Target, 5-formyltetrahydrofolate cyclo-ligase: MPAVERRRLARRIGAALDKLLADVAGLVIAAYWPIRGEPDLRPWLESVRARGAHCALPVVVAANAPLEFRSWRPGDRLARGVWNIPVPADGPPVAPQVLIVPVVGFDAGGHRLGYGGGFYDRTLAAATPRPFAIGVGASVAALSSIDPQPHDVPMDAIVTEHGATDFRRRRPTADPTFSMGRKNP

Starting minibinder, 69 residues: MTEEEIREMVRRARKGELSYKEFLDLLESAGDLAMTSPEIKPLFEEAIILYRDYRGRYGPQPDDDNRAI

The two are predicted to dock like this:
């Protein structure tokens, strides 16, 4: 896919994330370092940082353990992490309130297929409080069913270039992190 | 990658003949083509399902340039 089309896809995802999240000031937002055609959200991360968010990237710290997240801004020094995935060289550990997860595939129920390893599932299962988990990917990765496993943690929302699907049917929490209104009974 | 090349890689995936890196290459290429060629979408969906079955028991293989999360 041409680079201009990749950038357009990522901009549309960023716009949909802005609509879904509304007020990002003061939030810790973790995303991912893009690989293999994943949407490059680094421009979007810069935009939310300019609006007062704190950005972070995931770090694999041990096999079969939850991810750690380290504070990071575009331009900060990177080091090579596990599997040569860039990680913040100097950023302190932080707990994300919003977690952006790349997906290989997803279904209408908000279940995702990742690249493997189970790190995001373990992270979400262990986190207290649980971050708002947003799966991101291209709309063409939608399937009728992923056939999720019992230990898979579903996303709270899926965002593609066509917009966001919010799977939360509960009342918004008192947490200012999520200011989305619910209009349907 | 061309549609013909993607079809051949899917045939190899059905037979368990792809390495982890080849599987990731298939997913990236088929996903890219499916965005502009709707007839590829069923082939891309099959590749996703084959990848789910491939990784469900073993997880990702270590390698220098792949994300395992």
């Amino acid at each position: 896919m041409p680079a201009v089309e990749r950038r357009r896809l990522a901009r549309r995802i960023g716009a949909a994330l802005d609509k879904l999240l509304a007020d990002v000031a003061g939030l810790v937002i973790a995303a991912y370092w893009p690989i293999r055609g994943e949407p490059d959200l680094r421009p979007w991360l810069e935009s939310v940082r300019a609006r007062g968010a704190h950005c972070a990237l995931p770090v694999v710290v041990a096999a079969n353990a939850p991810l750690e997240f380290r504070s990071w801004r575009p331009g900060d020094r990177l080091a090579r992490g596990v599997w040569n995935i860039p990680v913040p060289a100097d950023g302190p550990p932080v707990a994300p309130q919003v977690l952006i997860v790349p997906v290989v595939g997803f279904d209408a129920g908000g279940h995702r297929l990742g690249y493997g390893g189970g790190f995001y599932d373990r992270t979400l299962a262990a986190a207290t409080p649980r971050p708002f988990a947003i799966g991101v990917g291209a709309s063409v990765a939608a399937l009728s069913s992923i056939d999720p496993q019992p230990h898979d943690v579903p996303m709270d929302a899926i965002v593609t270039e066509h917009g966001a699907t919010d799977f939360r049917r509960r009342r918004p929490t008192a947490d200012p992190t999520f200011s989305m209104g619910r209009k349907n009974p | 990658m061309t549609e013909e090349e993607i079809r051949e890689m899917v045939r190899r995936a059905r037979k368990g003949e792809l390495s982890y890196k080849e599987f990731l290459d298939l997913l990236e290429s088929a996903g890219d083509l499916a965005m502009t060629s709707p007839e590829i979408k069923p082939l891309f969906e099959e590749a996703i399902i084959l990848y789910r079955d491939y990784r469900g028991r073993y997880g990702p293989q270590p390698d220098d340039d792949n994300r395992a999360i």

The site centered on a nonpolar patch formed by target Val104, Leu113, Val140, Ala141 and Leu143, bordered by Arg6, Arg36 and exposed loop backbone. The binder met it with its second and third helices, while its tail reached target Ile35, Trp83 and Ile85. Every structure and every effect on binding reported here came from computation, not experiment.

## Candidate 1: R52M and R67L

According to the structural model, R52M with R67L decreased binding. Binder Met52 still lay against target Leu113 but lost arginine's hydrogen bond to the Ile146 backbone. Binder Leu67 gave up a salt bridge to target Glu38 and most of the packing on Ile35 and Ile85. Either loss could have mattered, and the start remained the working design.

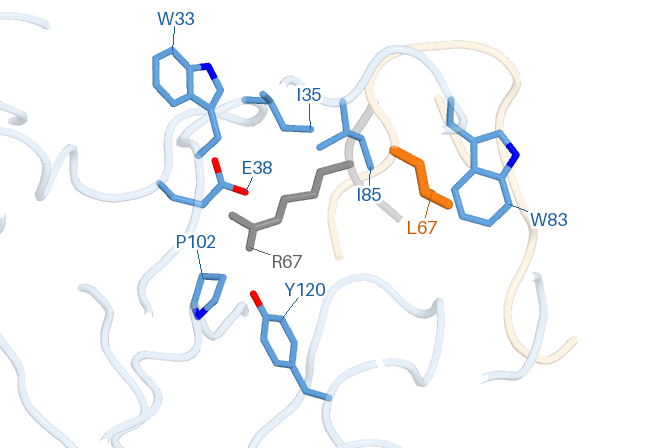
R67L near target Ile35, Glu38 and Ile85, with the old side chain gray, the new one orange and target residues blue. Here and below, any dashes link polar atoms that lie close in one sampled model; the discussion ignores those that don't recur across predictions.

## Candidate 2: L27N

The computed binding call for L27N was a loss. Leu27, on the binder's second helix, had rested on target Val104, which asparagine only grazed. A polar amide was probably a poor partner for this nonpolar surface.

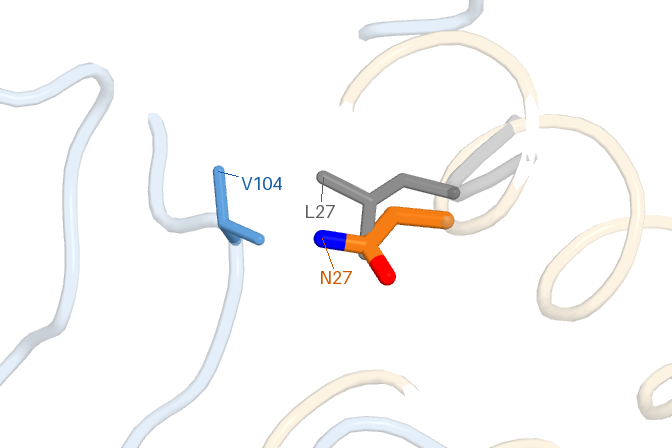
L27N beside target Val104.

## Candidate 3: R55N and R67K

Introducing R55N and R67K left predicted affinity about the same. Binder Asn55 lost arginine's packing on target Leu113 and its hydrogen bond to the Gly114 backbone, while binder Lys67 merely brushed target Trp83. The contacts did not explain why these losses cost so little. Neither substitution was kept.

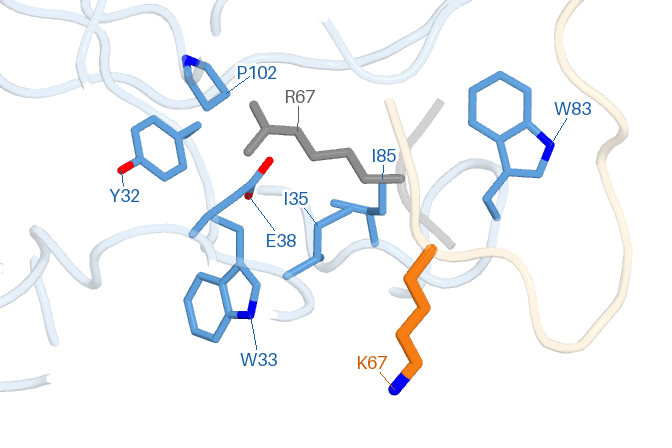
R67K with target Ile35, Glu38, Trp83 and Ile85.

## Candidate 4: R52Y

The R52Y variant was predicted to be strongly affinity-reducing. Arg52, on the binder's third helix, had touched target Leu113 and bonded to the Ile146 backbone. A rigid ring may have been unable to follow arginine's flexible path, but the variant could not be placed reliably, so the cause stayed uncertain.

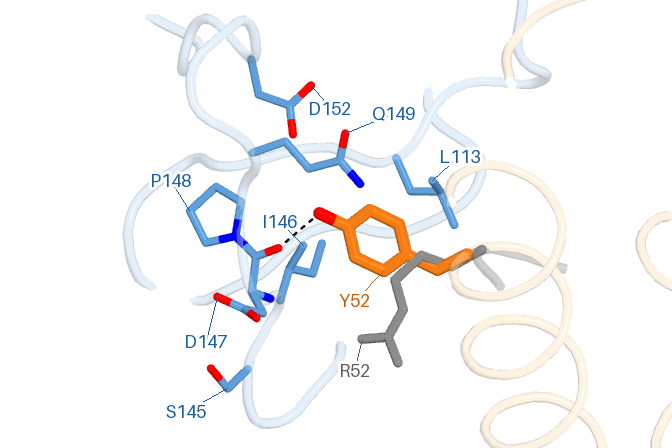
R52Y near target Leu113 and Ile146.

## Candidate 5: G56R and N66Y

Modeling suggested that, upon G56R and N66Y, the binder gained affinity. Binder Gly56 had lacked a steady partner, whereas arginine reached from the third helix to hydrogen-bond with the target's Asp147 backbone and lie against Gln149. Binder Tyr66 lost asparagine's hydrogen bond to target Arg36. The pair, whose separate effects this candidate could not resolve, entered the working design.

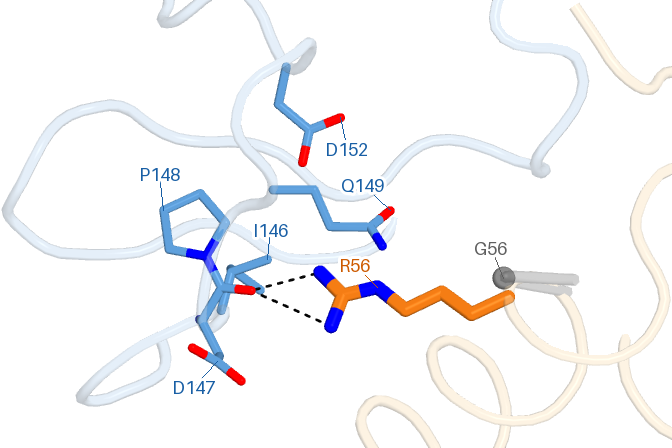
G56R with target Asp147 and Gln149.

## Candidate 6: L27A and E45Y

With L27A and E45Y, the binder's modeled hold loosened sharply. Binder Ala27 scarcely reached target Val104, echoing L27N. Binder Tyr45 kept glutamate's contact with target Leu143 and added a hydrogen bond to the Ala142 backbone. Lost leucine packing was a plausible cause, though the bulky tyrosine could not be cleared.

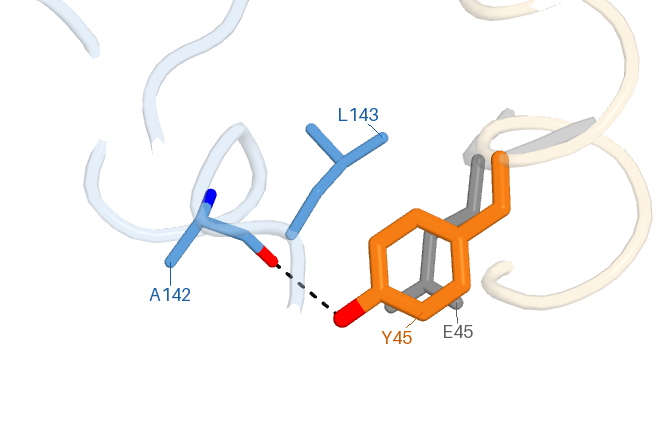
E45Y beside target Ala142 and Leu143.

## Candidate 7: K21E and Y66H

In the structural model, K21E with Y66H left binding essentially unaffected. Binder Glu21 formed a salt bridge with target Arg36, where lysine had offered a like charge, and binder His66 remained as peripheral as tyrosine. Despite the better charge match, the pair showed no net benefit and was dropped.

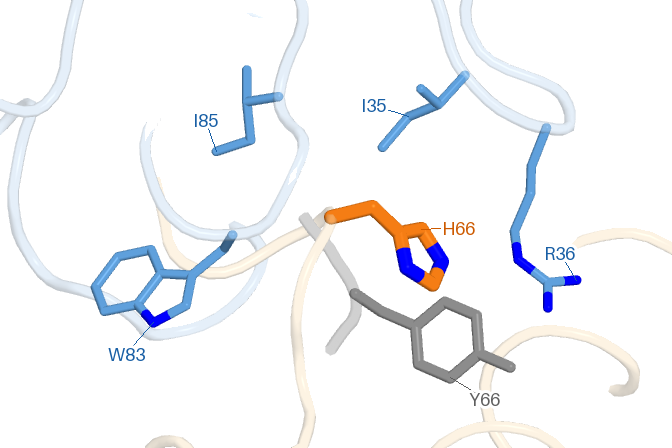
Y66H near target Ile35, Arg36 and Trp83.

## Candidate 8: Y51L and R67L

The prediction for Y51L with R67L was a loss of binding. Binder Tyr51 had both packed against target Tyr115 and hydrogen-bonded to its backbone. Leucine, lacking the ring and hydroxyl, settled on target Leu113 instead. Binder Leu67 again failed to reproduce arginine's packing on target Ile35 and Ile85, so both substitutions may have contributed.

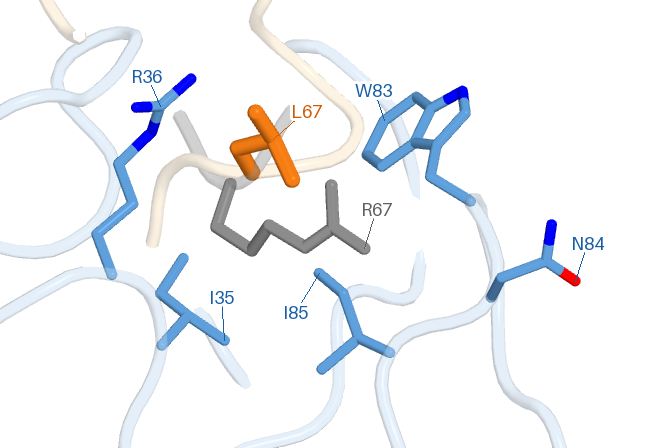
R67L among target Ile35, Arg36 and Ile85.

## Candidate 9: Y51L and R56S

Introducing Y51L and R56S greatly decreased predicted affinity. Binder Leu51 again lacked the bond to target Tyr115, and the short Ser56 lost arginine's contacts with target Asp147 and Gln149. Releasing the third helix from both target loops at once could account for the size of the drop.

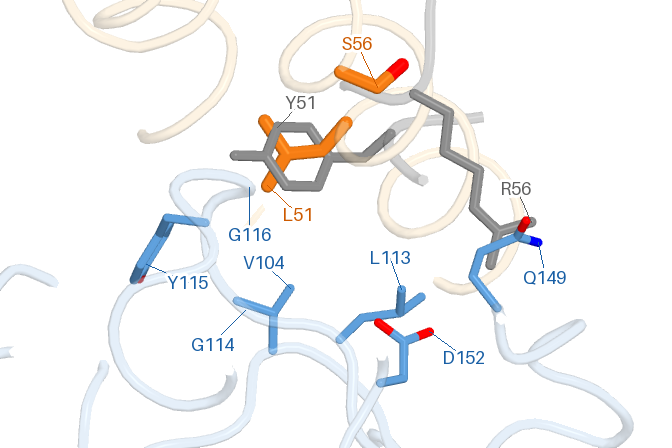
Y51L and R56S with target Val104, Tyr115 and Gln149.

## Candidate 10: E45Q

E45Q was computed to be affinity-enhancing. Binder Gln45 stayed against target Leu143 and added hydrogen bonds to the backbone of Val140 and Ala142, although binder Lys41 lost its own bond to the latter. An amide can donate hydrogen bonds to backbone carbonyls, which a charged glutamate cannot, and this probably explained the gain. E45Q joined the working design.

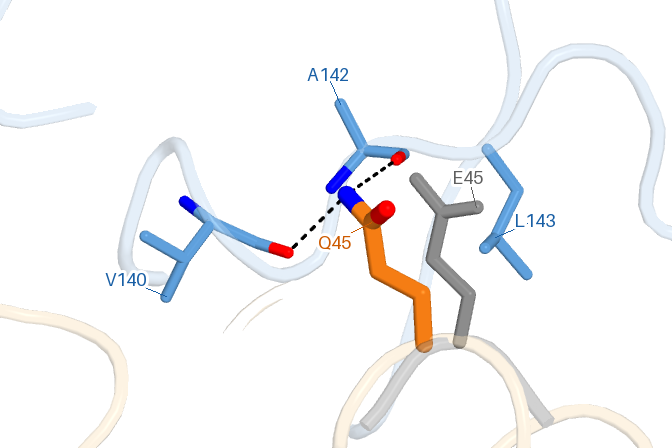
E45Q beside target Val140, Ala142 and Leu143.

## Candidate 11: K41H and I48R

Upon K41H and I48R, modeling suggested a large loss of affinity. Binder Ile48 had sat among target Val104, Gly105, Ala141 and Leu143. Arginine kept much of that packing and bonded to the target's Ala141 backbone, but likely paid for burying a charge. Binder Leu27 and Phe44 also lost contacts, and His41 only skimmed target Val140, so the blame could not be assigned to one substitution.

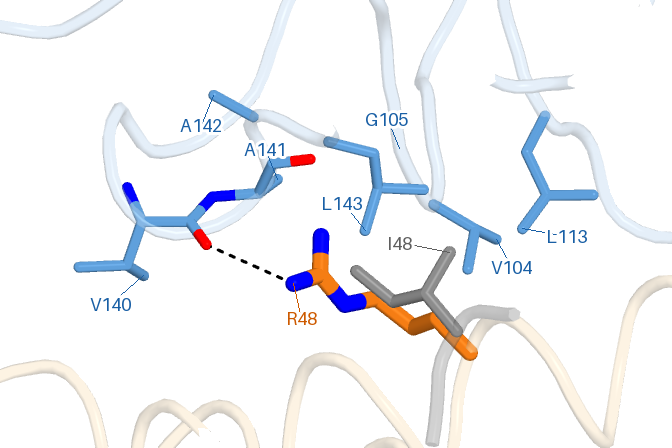
I48R among target Val104, Leu113, Ala141 and Leu143.

## Candidate 12: Y66N

With Y66N, the binder's predicted hold was about unchanged. Both tyrosine and the original asparagine made only glancing contact with target Trp83. This suggested that G56R had supplied the gain in candidate 5. The working design kept Tyr66.

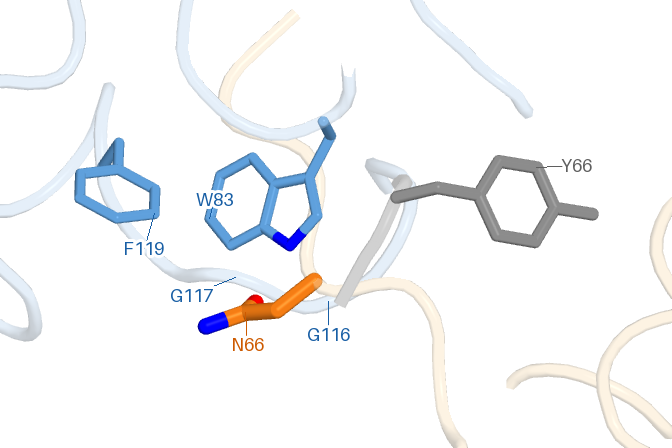
Y66N near target Trp83, with the old binder laid onto the new pose.

## Candidate 13: Y66N and R67P

According to the model, Y66N with R67P increased binding. Binder Arg67 had paired with target Glu38 but also sat near the positive Arg36. Proline removed that charge and nestled against target Ile35, Trp83 and Ile85, while binder Arg55 and Pro60 regained contacts. Since Y66N alone had been neutral, R67P was the likely cause. Leucine had packed poorly here, so proline's compact, backbone-restraining ring probably mattered beyond its nonpolar character. Both substitutions were carried forward.

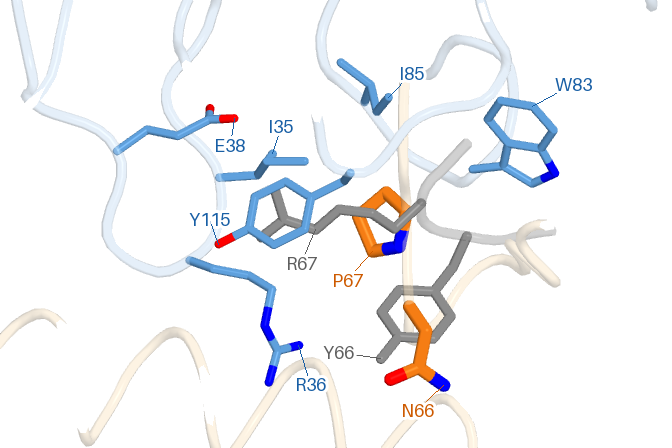
R67P and Y66N with target Ile35, Arg36, Trp83 and Ile85.

## Candidate 14: M35Q

The computed binding call for M35Q was no appreciable change. Met35, on the binder's second helix, had leaned on target Glu5, Leu9 and Ala138, whereas glutamine made only light contacts. That packing apparently contributed little, and the working design retained methionine.

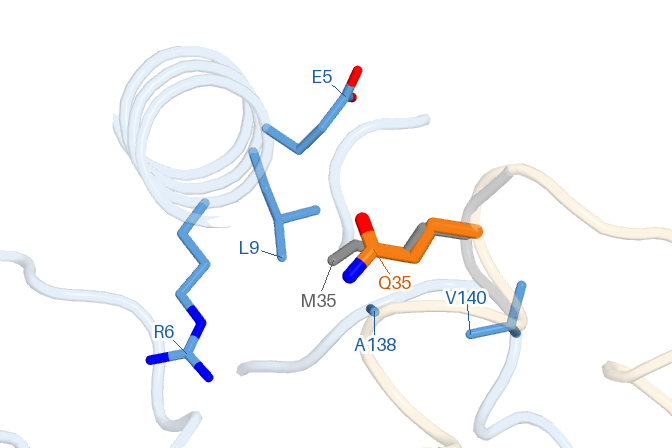
M35Q near target Glu5, Leu9 and Ala138.

## Candidate 15: R55E

Introducing R55E left predicted affinity roughly where it was. Binder Glu55 kept contact with target Gly116 but lost Leu113 and the Gly114 backbone bond. A new bond from binder Arg56 to the target's Ile146 backbone may have compensated. As in candidate 3, the position seemed tolerant, but the substitution was not adopted.

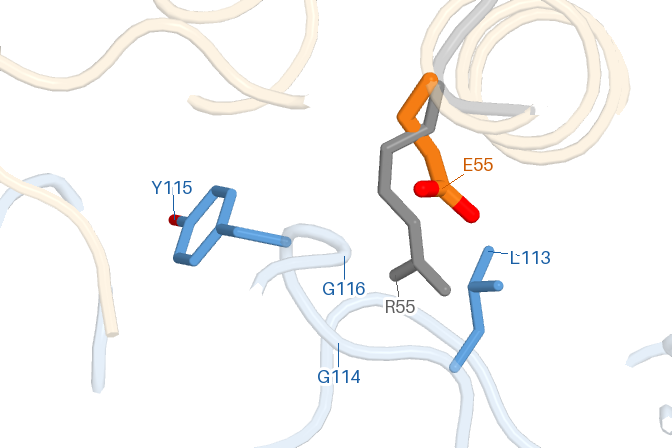
R55E beside target Leu113, Gly114 and Gly116.

## Final design and target preferences

Best design overall: MTEEEIREMVRRARKGELSYKEFLDLLESAGDLAMTSPEIKPLFQEAIILYRDYRRRYGPQPDDDNPAI

This design differed from the start by E45Q, G56R and R67P, and was predicted to bind far better, with a confidently modeled interface.

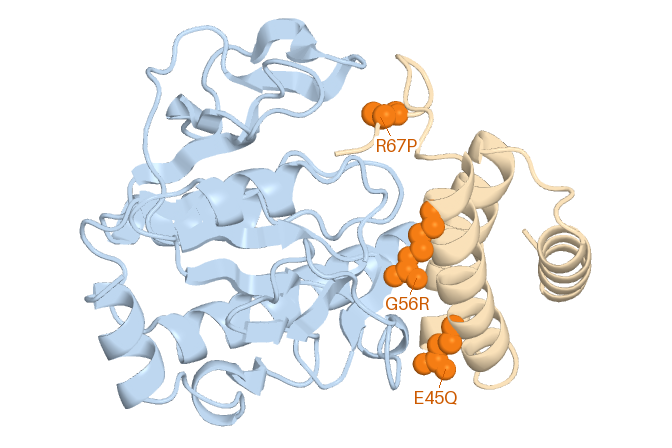
The whole final complex, with the target pale blue, the binder pale orange and the side chains of E45Q, G56R and R67P as orange spheres.

The predictions favored a nonpolar center, with binder Leu27, Phe44 and Ile48 covering target Val104, Val140, Ala141 and Leu143. Around it, they favored side chains able to hydrogen-bond to target loop backbone: an amide at binder position 45, tyrosine at 51 and arginines at 52 and 56. In the tail, proline at 67 best suited target Ile35, Trp83 and Ile85. Binder Asp25, Glu28 and Asp32 complemented the target's arginines, though they, like Phe44, were never varied.

Binder positions 21, 35, 55 and 66 appeared tolerant of the substitutions tried. The predictions argued against a polar residue at 27 and tyrosine at 52. On the weaker evidence of paired substitutions, they also argued against burying a charge at 48 or shortening the side chains at 27, 51 and 56.